# Refining a minibinder against LolB

The target was the outer-membrane lipoprotein LolB from Sphaerotilaceae, and the starting design was a helical minibinder of 74 residues.

Target sequence: MRVAALLLSLALAGCAQLPRAPVGDTAEAHLSGRLSVSVAGTVHNRGTGGAASFELFGDPQAGRLELTSPLGTLIARATWRPGMVSLQTPDGERRFDDLDSLTREMLGETVPVAALFDWLKARPWPAAPHQQTASGFEQLGWRIEPKLPALVATRVAEPVVTLRARLDEAP

Starting binder sequence: PPPPSEVLPDDFLRGYLGGSPEERRRVRDFYADIPEEVALFQLEGAGIEYMSMEDRRAFIEFLREVMRAARRAQ

The predicted pose of the binder on its target:
Amino acid sequence: MRVAALLLSLALAGCAQLPRAPVGDTAEAHLSGRLSVSVAGTVHNRGTGGAASFELFGDPQAGRLELTSPLGTLIARATWRPGMVSLQTPDGERRFDDLDSLTREMLGETVPVAALFDWLKARPWPAAPHQQTASGFEQLGWRIEPKLPALVATRVAEPVVTLRARLDEAP
Amino acid sequence: PPPPSEVLPDDFLRGYLGGSPEERRRVRDFYADIPEEVALFQLEGAGIEYMSMEDRRAFIEFLREVMRAARRAQ
């Protein structure tokens, strides 16, 4: 859970150019806004959290998630496609076996990024079962409460993780 | 203790201490939408660990006032 805290100390890598991704290489979806993640404290660990502007491109099989500071400095860029999952930061690029491993590195806790494409549109991800609730639905161990352009997703197992998103535009 | 300009993220500094009007608005709008607790976790990691407890307390209270003011302004 050290990636988010370490990103603020990137003085040496902070002058690195943002790697360019070709426009349209994952043009299926483009969602953008603000994202925050918090991990509740326990008796053994302090809570933690972080926030960024985000852009989400593509679909669950091939896509990209970019996290930037409010003024546009790259914090992290996750890219995935069949056979390739990578994370790019000012410190360099690293490959991962799957998106779960990548999100644990990128956000400090596993987040089902593939499901975000649907959750941010106020609907369950079709690839997994869900249960409807009074305020939304539950899926993959998360309680999803969409009130677009805002979304609150809470992982109920300890440590509790809360993901909050607010879209720039509600398409 | 180090001055805030040496331990705070550049974006935060431009939002509250010296940026253009447009930069200040973007940073304030960003932090106004984030829970105060999350914003404090993020800014605390910027290096307040090198401050005395008294300086830390004063700094956190400053951040809370700035966050409250940003929310009131929208």

All structures and outcomes here were computed, and none was measured.

The starting binder lay across several strands of LolB and a neighboring loop. Asp11, in its first helix, hydrogen-bonded to the target's Ser69 and the backbone of Leu71. In its second helix, Phe30 nestled against target Arg34, Ala51, Ala52 and Pro70, while Asp33 formed a salt bridge with Arg34. Its third helix laid Val38, Phe41 and Gln42 along the glycine-rich target stretch from Gly47 to Ala51.

Each round applied mutations to the best design so far, called the reference. Mutation labels always refer to the binder.

## Round 1: D11E and F41D

D11E with F41D appeared to impair predicted binding, so the reference stayed. The variant could not be placed reliably on the target. Glutamate kept the charge of Asp11 but added length, which may have misaligned its hydrogen bonds. Aspartate at position 41 put a charge where a ring had covered the target's Gly47, Thr48 and Gly49. Either could have been responsible.

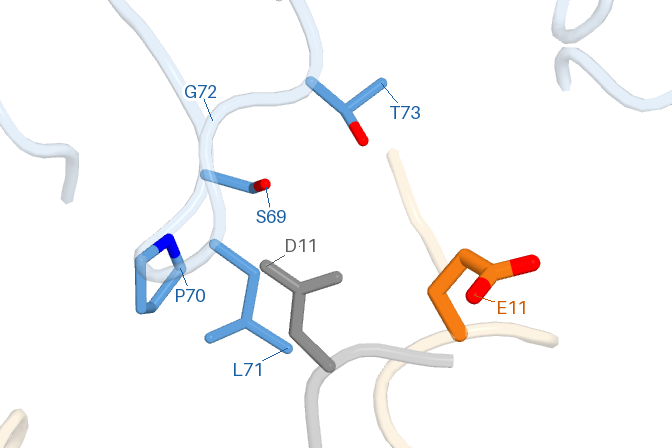
D11E near target Ser69, Pro70 and Leu71, with the variant overlaid on the earlier pose (old side chain gray, new one orange, target residues blue). Here and below, any dashes link polar atoms that lie close in one sampled model; the text goes by what most predictions agree on, which may be fewer bonds.

## Round 2: P1M, F41M, G45Q and R72A

Following P1M, F41M, G45Q and R72A, the binder was expected to bind more tightly, and it became the reference. Met41 touched only target Thr48, a smaller footprint than that of Phe41, and the other new residues made no lasting contact. Elsewhere, the binder's Asp11 gained a hydrogen bond to target Thr73, and its Phe12 reached Ser69. The first helix may have settled better, but no single mutation could be credited.

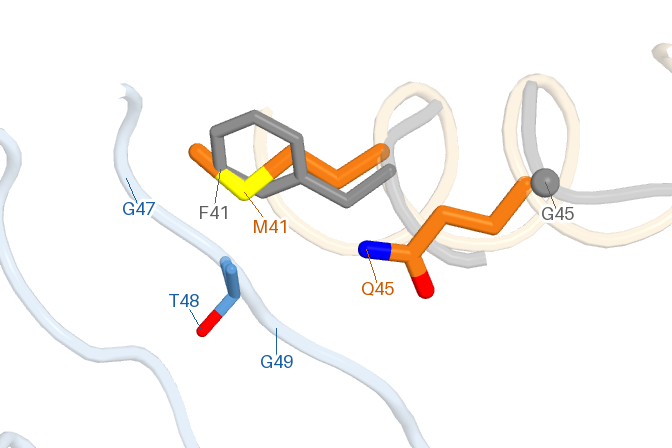
F41M and G45Q beside target Gly47, Thr48 and Gly49.

## Round 3: P2A, D11L, F30L and D33S

The predicted effect of P2A, D11L, F30L and D33S was a large reduction in binding, and they were dropped. No dependable pose emerged. Pro2 had been free of the target, but leucine could not make the side-chain hydrogen bonds of Asp11, Leu30 offered less surface than phenylalanine, and Ser33 lacked the charge that had paired with target Arg34 and Arg166. Several anchors had probably weakened at once.

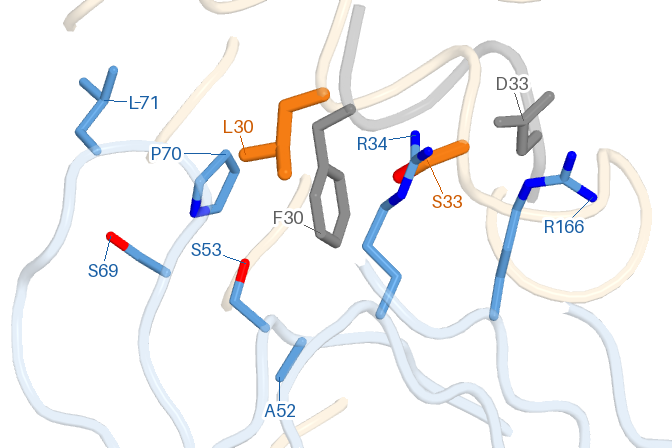
F30L and D33S, overlaid on the earlier pose, near target Arg34, Ala52, Pro70 and Arg166.

## Round 4: D11E, V38D, M41A and Q42S

D11E, V38D, M41A and Q42S likely made a much looser binder, so the reference was retained. The model found no convincing placement. Besides lengthening Asp11, the set put a charge where Val38 had met target Gly50 and shortened the side chains facing Thr48 and Ala51. Glycine leaves a strand's backbone exposed, and covering it with a carboxylate plausibly costs hydration with little in return.

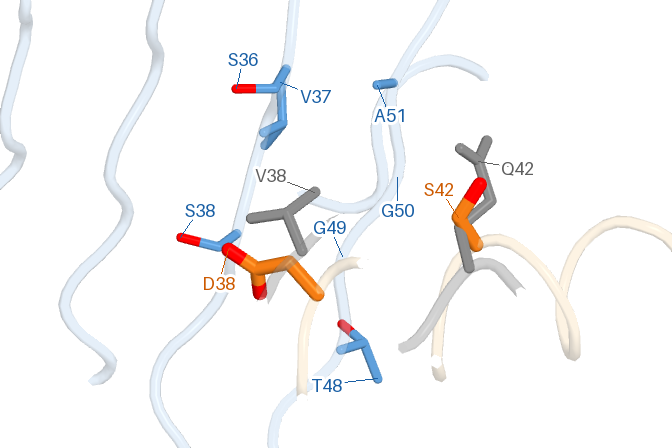
V38D and Q42S, overlaid on the earlier pose, beside target Gly49, Gly50 and Ala51.

## Round 5: D11E, V38I and E44I

Computationally, the binder carrying D11E, V38I and E44I bound far less favorably than the reference and was discarded. Its position on LolB was uncertain. Isoleucine added bulk over target Gly50, and E44I removed the charge behind a salt bridge to target Arg46. D11E had again accompanied a loss, though never alone.

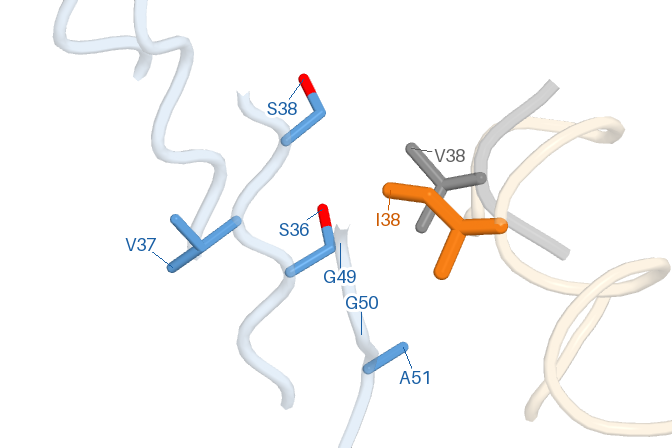
V38I near target Ser36, Ser38 and Gly50.

## Round 6: V38I, M41L and E44A

V38I, M41L and E44A appeared to weaken modelled binding and were not kept. Ile38 reached target Ser36 and Ser38 as well as Gly50, and Leu41 still met Thr48. However, Ala44 gave up the salt bridge to target Arg46, and the binder's Arg26 and Val27 lost their hold on Pro70. These losses may have outweighed the extra packing.

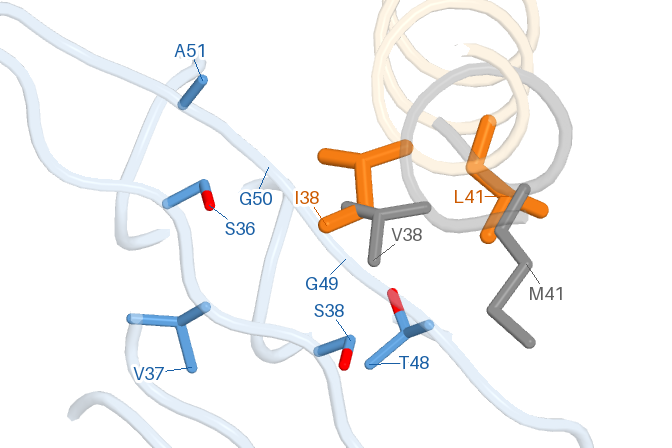
V38I and M41L against target Ser36, Ser38, Thr48 and Gly50.

## Round 7: P3L and P9L

After P3L and P9L, the binder was predicted to bind more tightly, and both were carried forward. Pro3 had made no stable contact, whereas Leu3 reached target Gly50 and Leu107. Position 9 stayed clear of LolB. The binder's Val7 now met target Thr73 and its Gln45 met Thr48, while Asp11 traded its hydrogen bond with Thr73 for one with the Leu71 backbone. Added nonpolar contact may have helped, as may removing prolines, which cannot donate a helix's backbone hydrogen bonds.

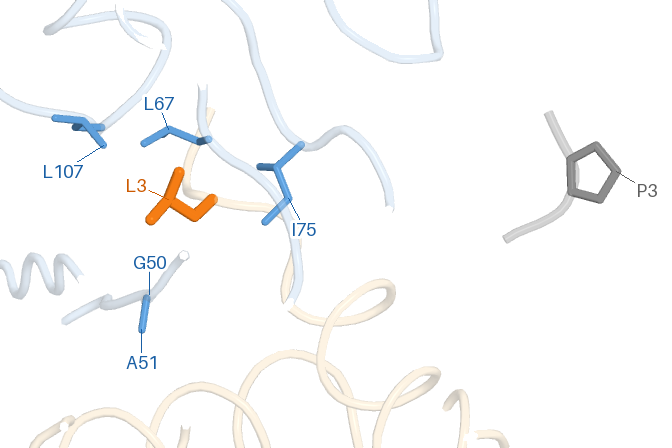
P3L near target Gly50, Ile75 and Leu107, with the old binder overlaid on the new pose.

## Round 8: F30Y, E37Q and Q42N

The computed effect of F30Y, E37Q and Q42N was a steep drop in binding, leaving the reference unchanged. No trustworthy complex was obtained. Glu37 had made no regular contact, and Q42N shortened a side chain resting on target Gly50. Tyrosine added a hydroxyl to the ring lodged among target Arg34, Ala51, Ala52 and Pro70, where it may have been awkward to accommodate.

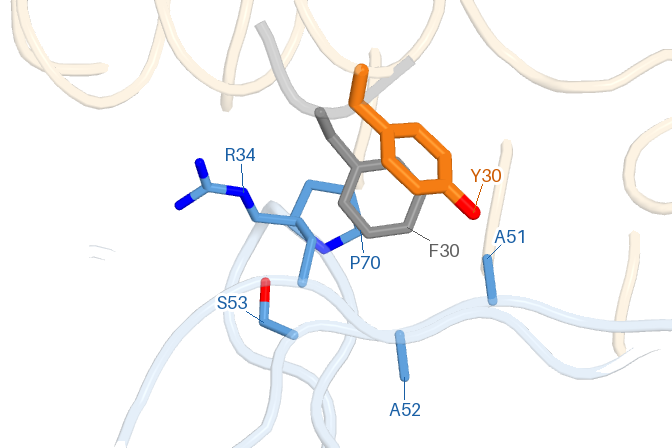
F30Y, overlaid on the earlier pose, among target Arg34, Ala51, Ala52 and Pro70.

## Round 9: Q42V

Q42V likely made the binder tighter than the reference, and it was adopted. Gln42 had rested on target Gly50, whereas Val42 only grazed Gly49 and Gly50. The gain belonged to this mutation alone, yet the contacts did not explain it. A compact nonpolar group may suit this spot better than a polar one, which would also fit the earlier sets containing serine and asparagine.

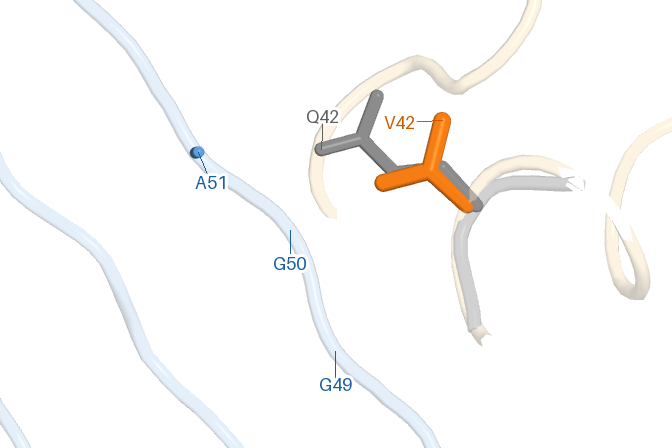
Q42V facing target Gly49, Gly50 and Ala51.

## Round 10: P4I, V27L and M67K

Computationally, the binder carrying P4I, V27L and M67K bound more favorably and became the reference. Ile4 kept the contact that proline had made with target Ile75, and Leu27 touched Pro70 in addition to Leu71. Lys67 lay outside the interface, while the binder's Met1 picked up target Gly49 and Leu107. Fuller hydrophobic packing was a plausible cause, though the mutations were not separated.

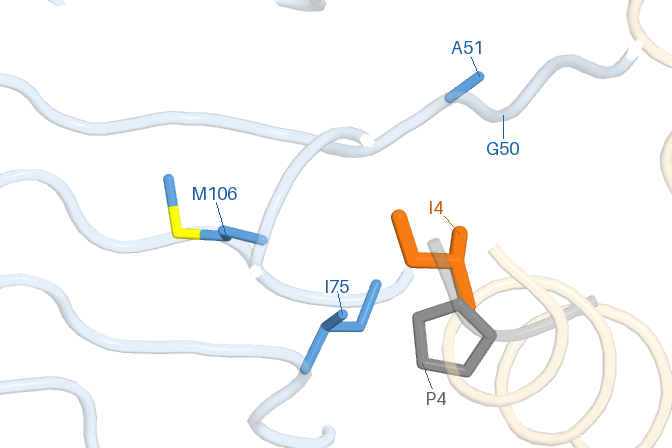
P4I beside target Gly50, Ala51 and Ile75.

## Round 11: M1I, L27F and Q45T

M1I, L27F and Q45T appeared to impair predicted binding severely and were set aside. Each new residue kept its predecessor's partners, including the hydrogen bond from position 45 to the backbone of target Gly49. The binder's Ile4 and Ser5 even gained contacts. However, its Asp11 lost target Pro70 and the hydrogen bond to Leu71, and its Arg26 also left Leu71. The bulkier Phe27 may have disturbed the grip on this loop.

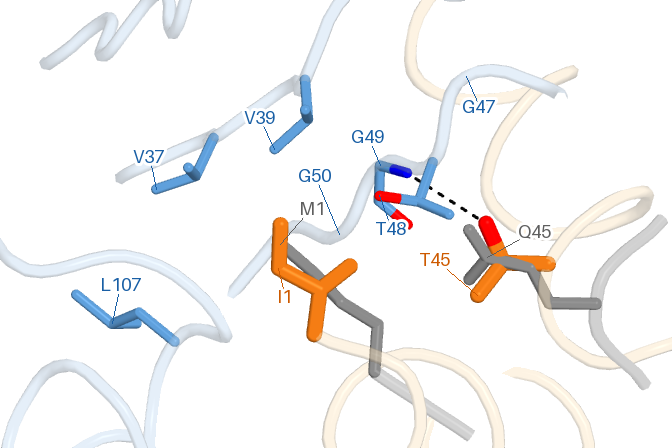
M1I and Q45T near target Val37, Thr48, Gly49 and Leu107.

## Round 12: L3F and L27V

Following L3F and L27V, the binder was expected to bind about as tightly as the reference, which stayed in place. Leu3 had by now been resting on target Thr89, and Phe3 met Ile75 instead. Val27 kept target Leu71 but gave up Pro70. Either both nonpolar swaps were tolerated or their effects cancelled.

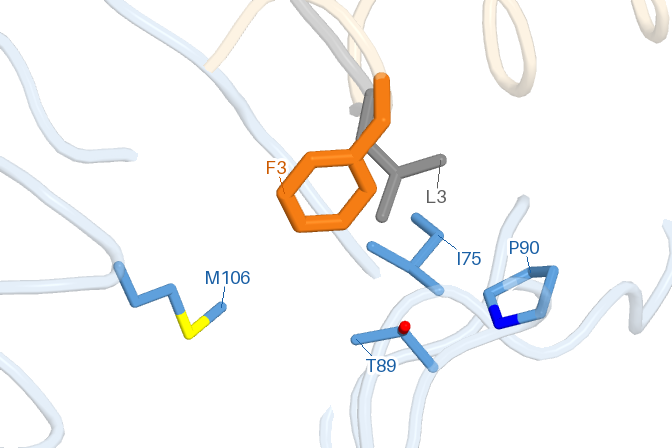
L3F near target Ile75, Thr89 and Pro90.

## Round 13: M1H, V38D, M41G and Q45D

The modelled effect of M1H, V38D, M41G and Q45D was a large loss of binding, and none was kept. His1 left target Val37, Gly49 and Leu107. Asp38 and Gly41 only brushed the strands that valine and methionine had covered, and Asp45 lost the hydrogen bond to target Gly49. Unlike glutamine, aspartate normally cannot donate a side-chain hydrogen bond. The third helix had apparently lost much of its purchase.

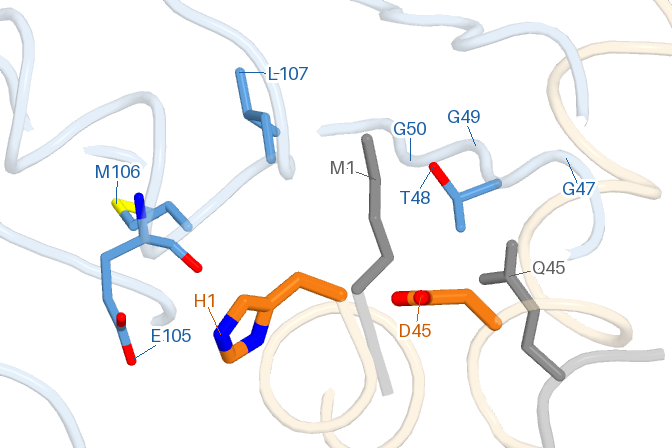
M1H and Q45D near target Thr48, Gly49, Met106 and Leu107.

## Round 14: D11N, F30L, D33Y and Q45S

D11N, F30L, D33Y and Q45S likely loosened binding greatly, so the reference stood. The binder shifted on the target. Asn11 lost the hydrogen bonds to target Ser69 and Leu71, and Leu30 retained only Arg34. Tyr33 lay against target Arg34 and Arg166 without a salt bridge, while Ser45 no longer bonded to Gly49. Mere proximity seemed a poor substitute for matched chemistry.

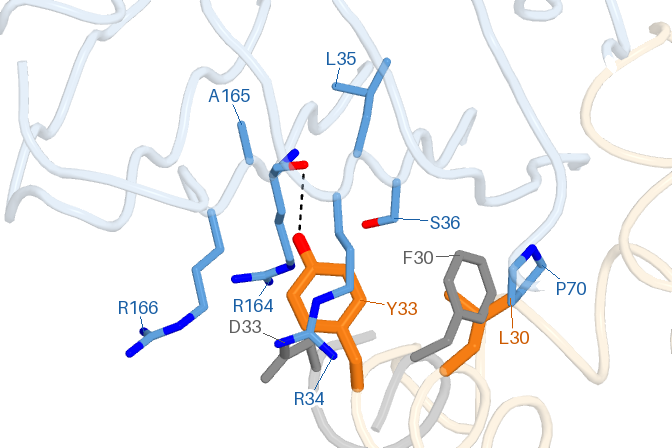
F30L and D33Y near target Arg34, Pro70 and Arg166.

## Round 15: D11I, M41T and E44Y

Computationally, the binder carrying D11I, M41T and E44Y bound much less favorably and was dropped. Ile11 touched only target Pro70, with no hydrogen bonds, and Thr41 no longer reached Gly49. Tyr44 skimmed target Arg46, as Glu44 had in this reference. The binder's N-terminus also rearranged, taking Ile4 off target Ile75. Losing the polar anchor at position 11 was a reasonable suspect.

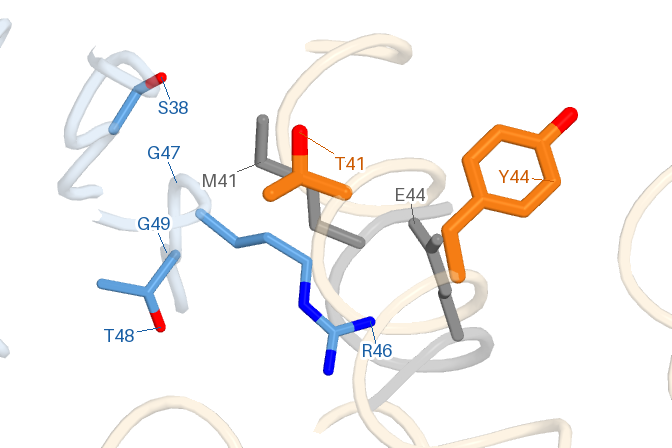
M41T and E44Y beside target Arg46, Gly47, Thr48 and Gly49.

## Round 16: E6K, V7I and L63I

E6K, V7I and L63I appeared to improve predicted binding and were carried forward. Ile7 kept valine's contacts with target Thr73 and Ile75 and also reached Pro90, although the binder's Leu27 slipped off target Leu71. Positions 6 and 63 did not engage LolB. The larger side chain at position 7 offered the most direct explanation, but indirect effects from the others remained possible.

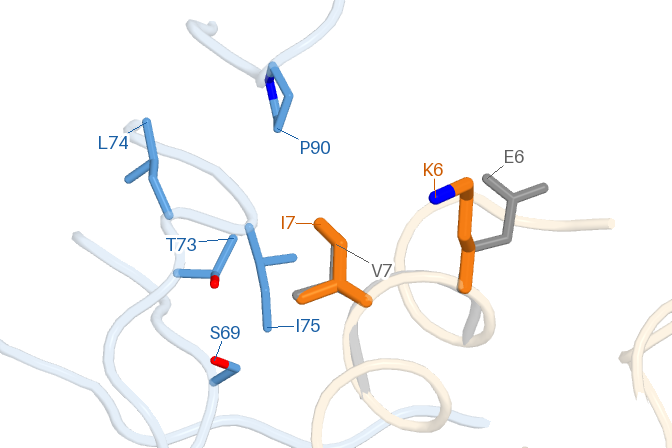
V7I and E6K near target Thr73, Ile75 and Pro90.

## Round 17: D11R, F30Y and I34V

Following D11R, F30Y and I34V, the binder was predicted to bind far less tightly, and the reference was retained. Arg11 touched target Ser69 and Pro70 but lost aspartate's hydrogen bonds, and Val34 kept Ala51 but not Arg34. Tyr30 formed new hydrogen bonds to the backbone of target Ala51 and Ala52. Yet the pose moved, and the binder's Ile4, Ile7 and Leu8 each lost a contact. The new bonds apparently could not compensate for an unseated first helix.

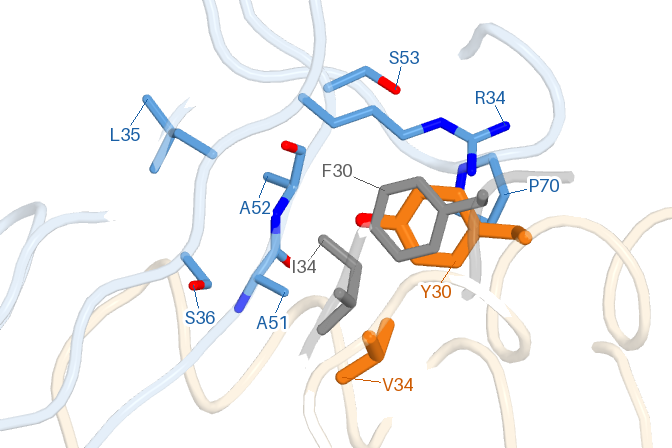
F30Y and I34V near target Arg34, Ala51, Ala52 and Pro70.

## The resulting design

The best design was the one from round 16. It had a confidently modelled interface and was predicted to bind far better than the start. It carried P1M, P3L, P4I, E6K, V7I, P9L, V27L, F41M, Q42V, G45Q, L63I, M67K and R72A.

Final binder sequence: MPLISKILLDDFLRGYLGGSPEERRRLRDFYADIPEEVALMVLEQAGIEYMSMEDRRAFIEFIREVKRAARAAQ

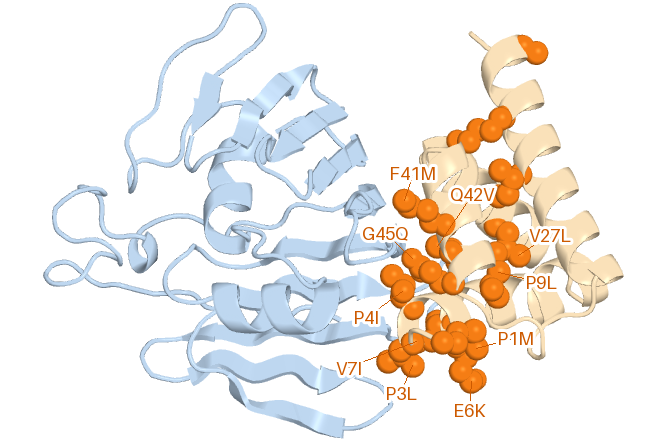
The whole final complex, with the target pale blue, the binder pale orange and side chains that differ from the start as orange spheres.

## What LolB wants from a binder

The predictions favored keeping three binder anchors: Asp11 for hydrogen bonds to the target's Ser69–Leu71 loop, Phe30 for an aromatic ring among Arg34, Ala51, Ala52 and Pro70, and Asp33 for salt bridges to Arg34 and Arg166. Every set that altered one fared worse, even with similar side chains, although none of these mutations was tested alone.

Around the anchors, they favored hydrophobic side chains at binder positions 3, 4 and 7, facing the target patch around Ile75 and Pro90, and leucine or valine at position 27, beside Pro70 and Leu71. Along the glycine-rich strand, the preferred third helix offered Val38, Met41 and a compact Val42, the only individually tested gain. Its Gln45 bonded to the backbone of target Gly49, and its Glu44 paired with Arg46.

The predictions argued against sets that put aspartate over that strand, shrank binder position 41 to a small residue, placed a bulky ring at position 27, or gained local contacts while loosening the hold on the target's Ser69–Leu71 loop.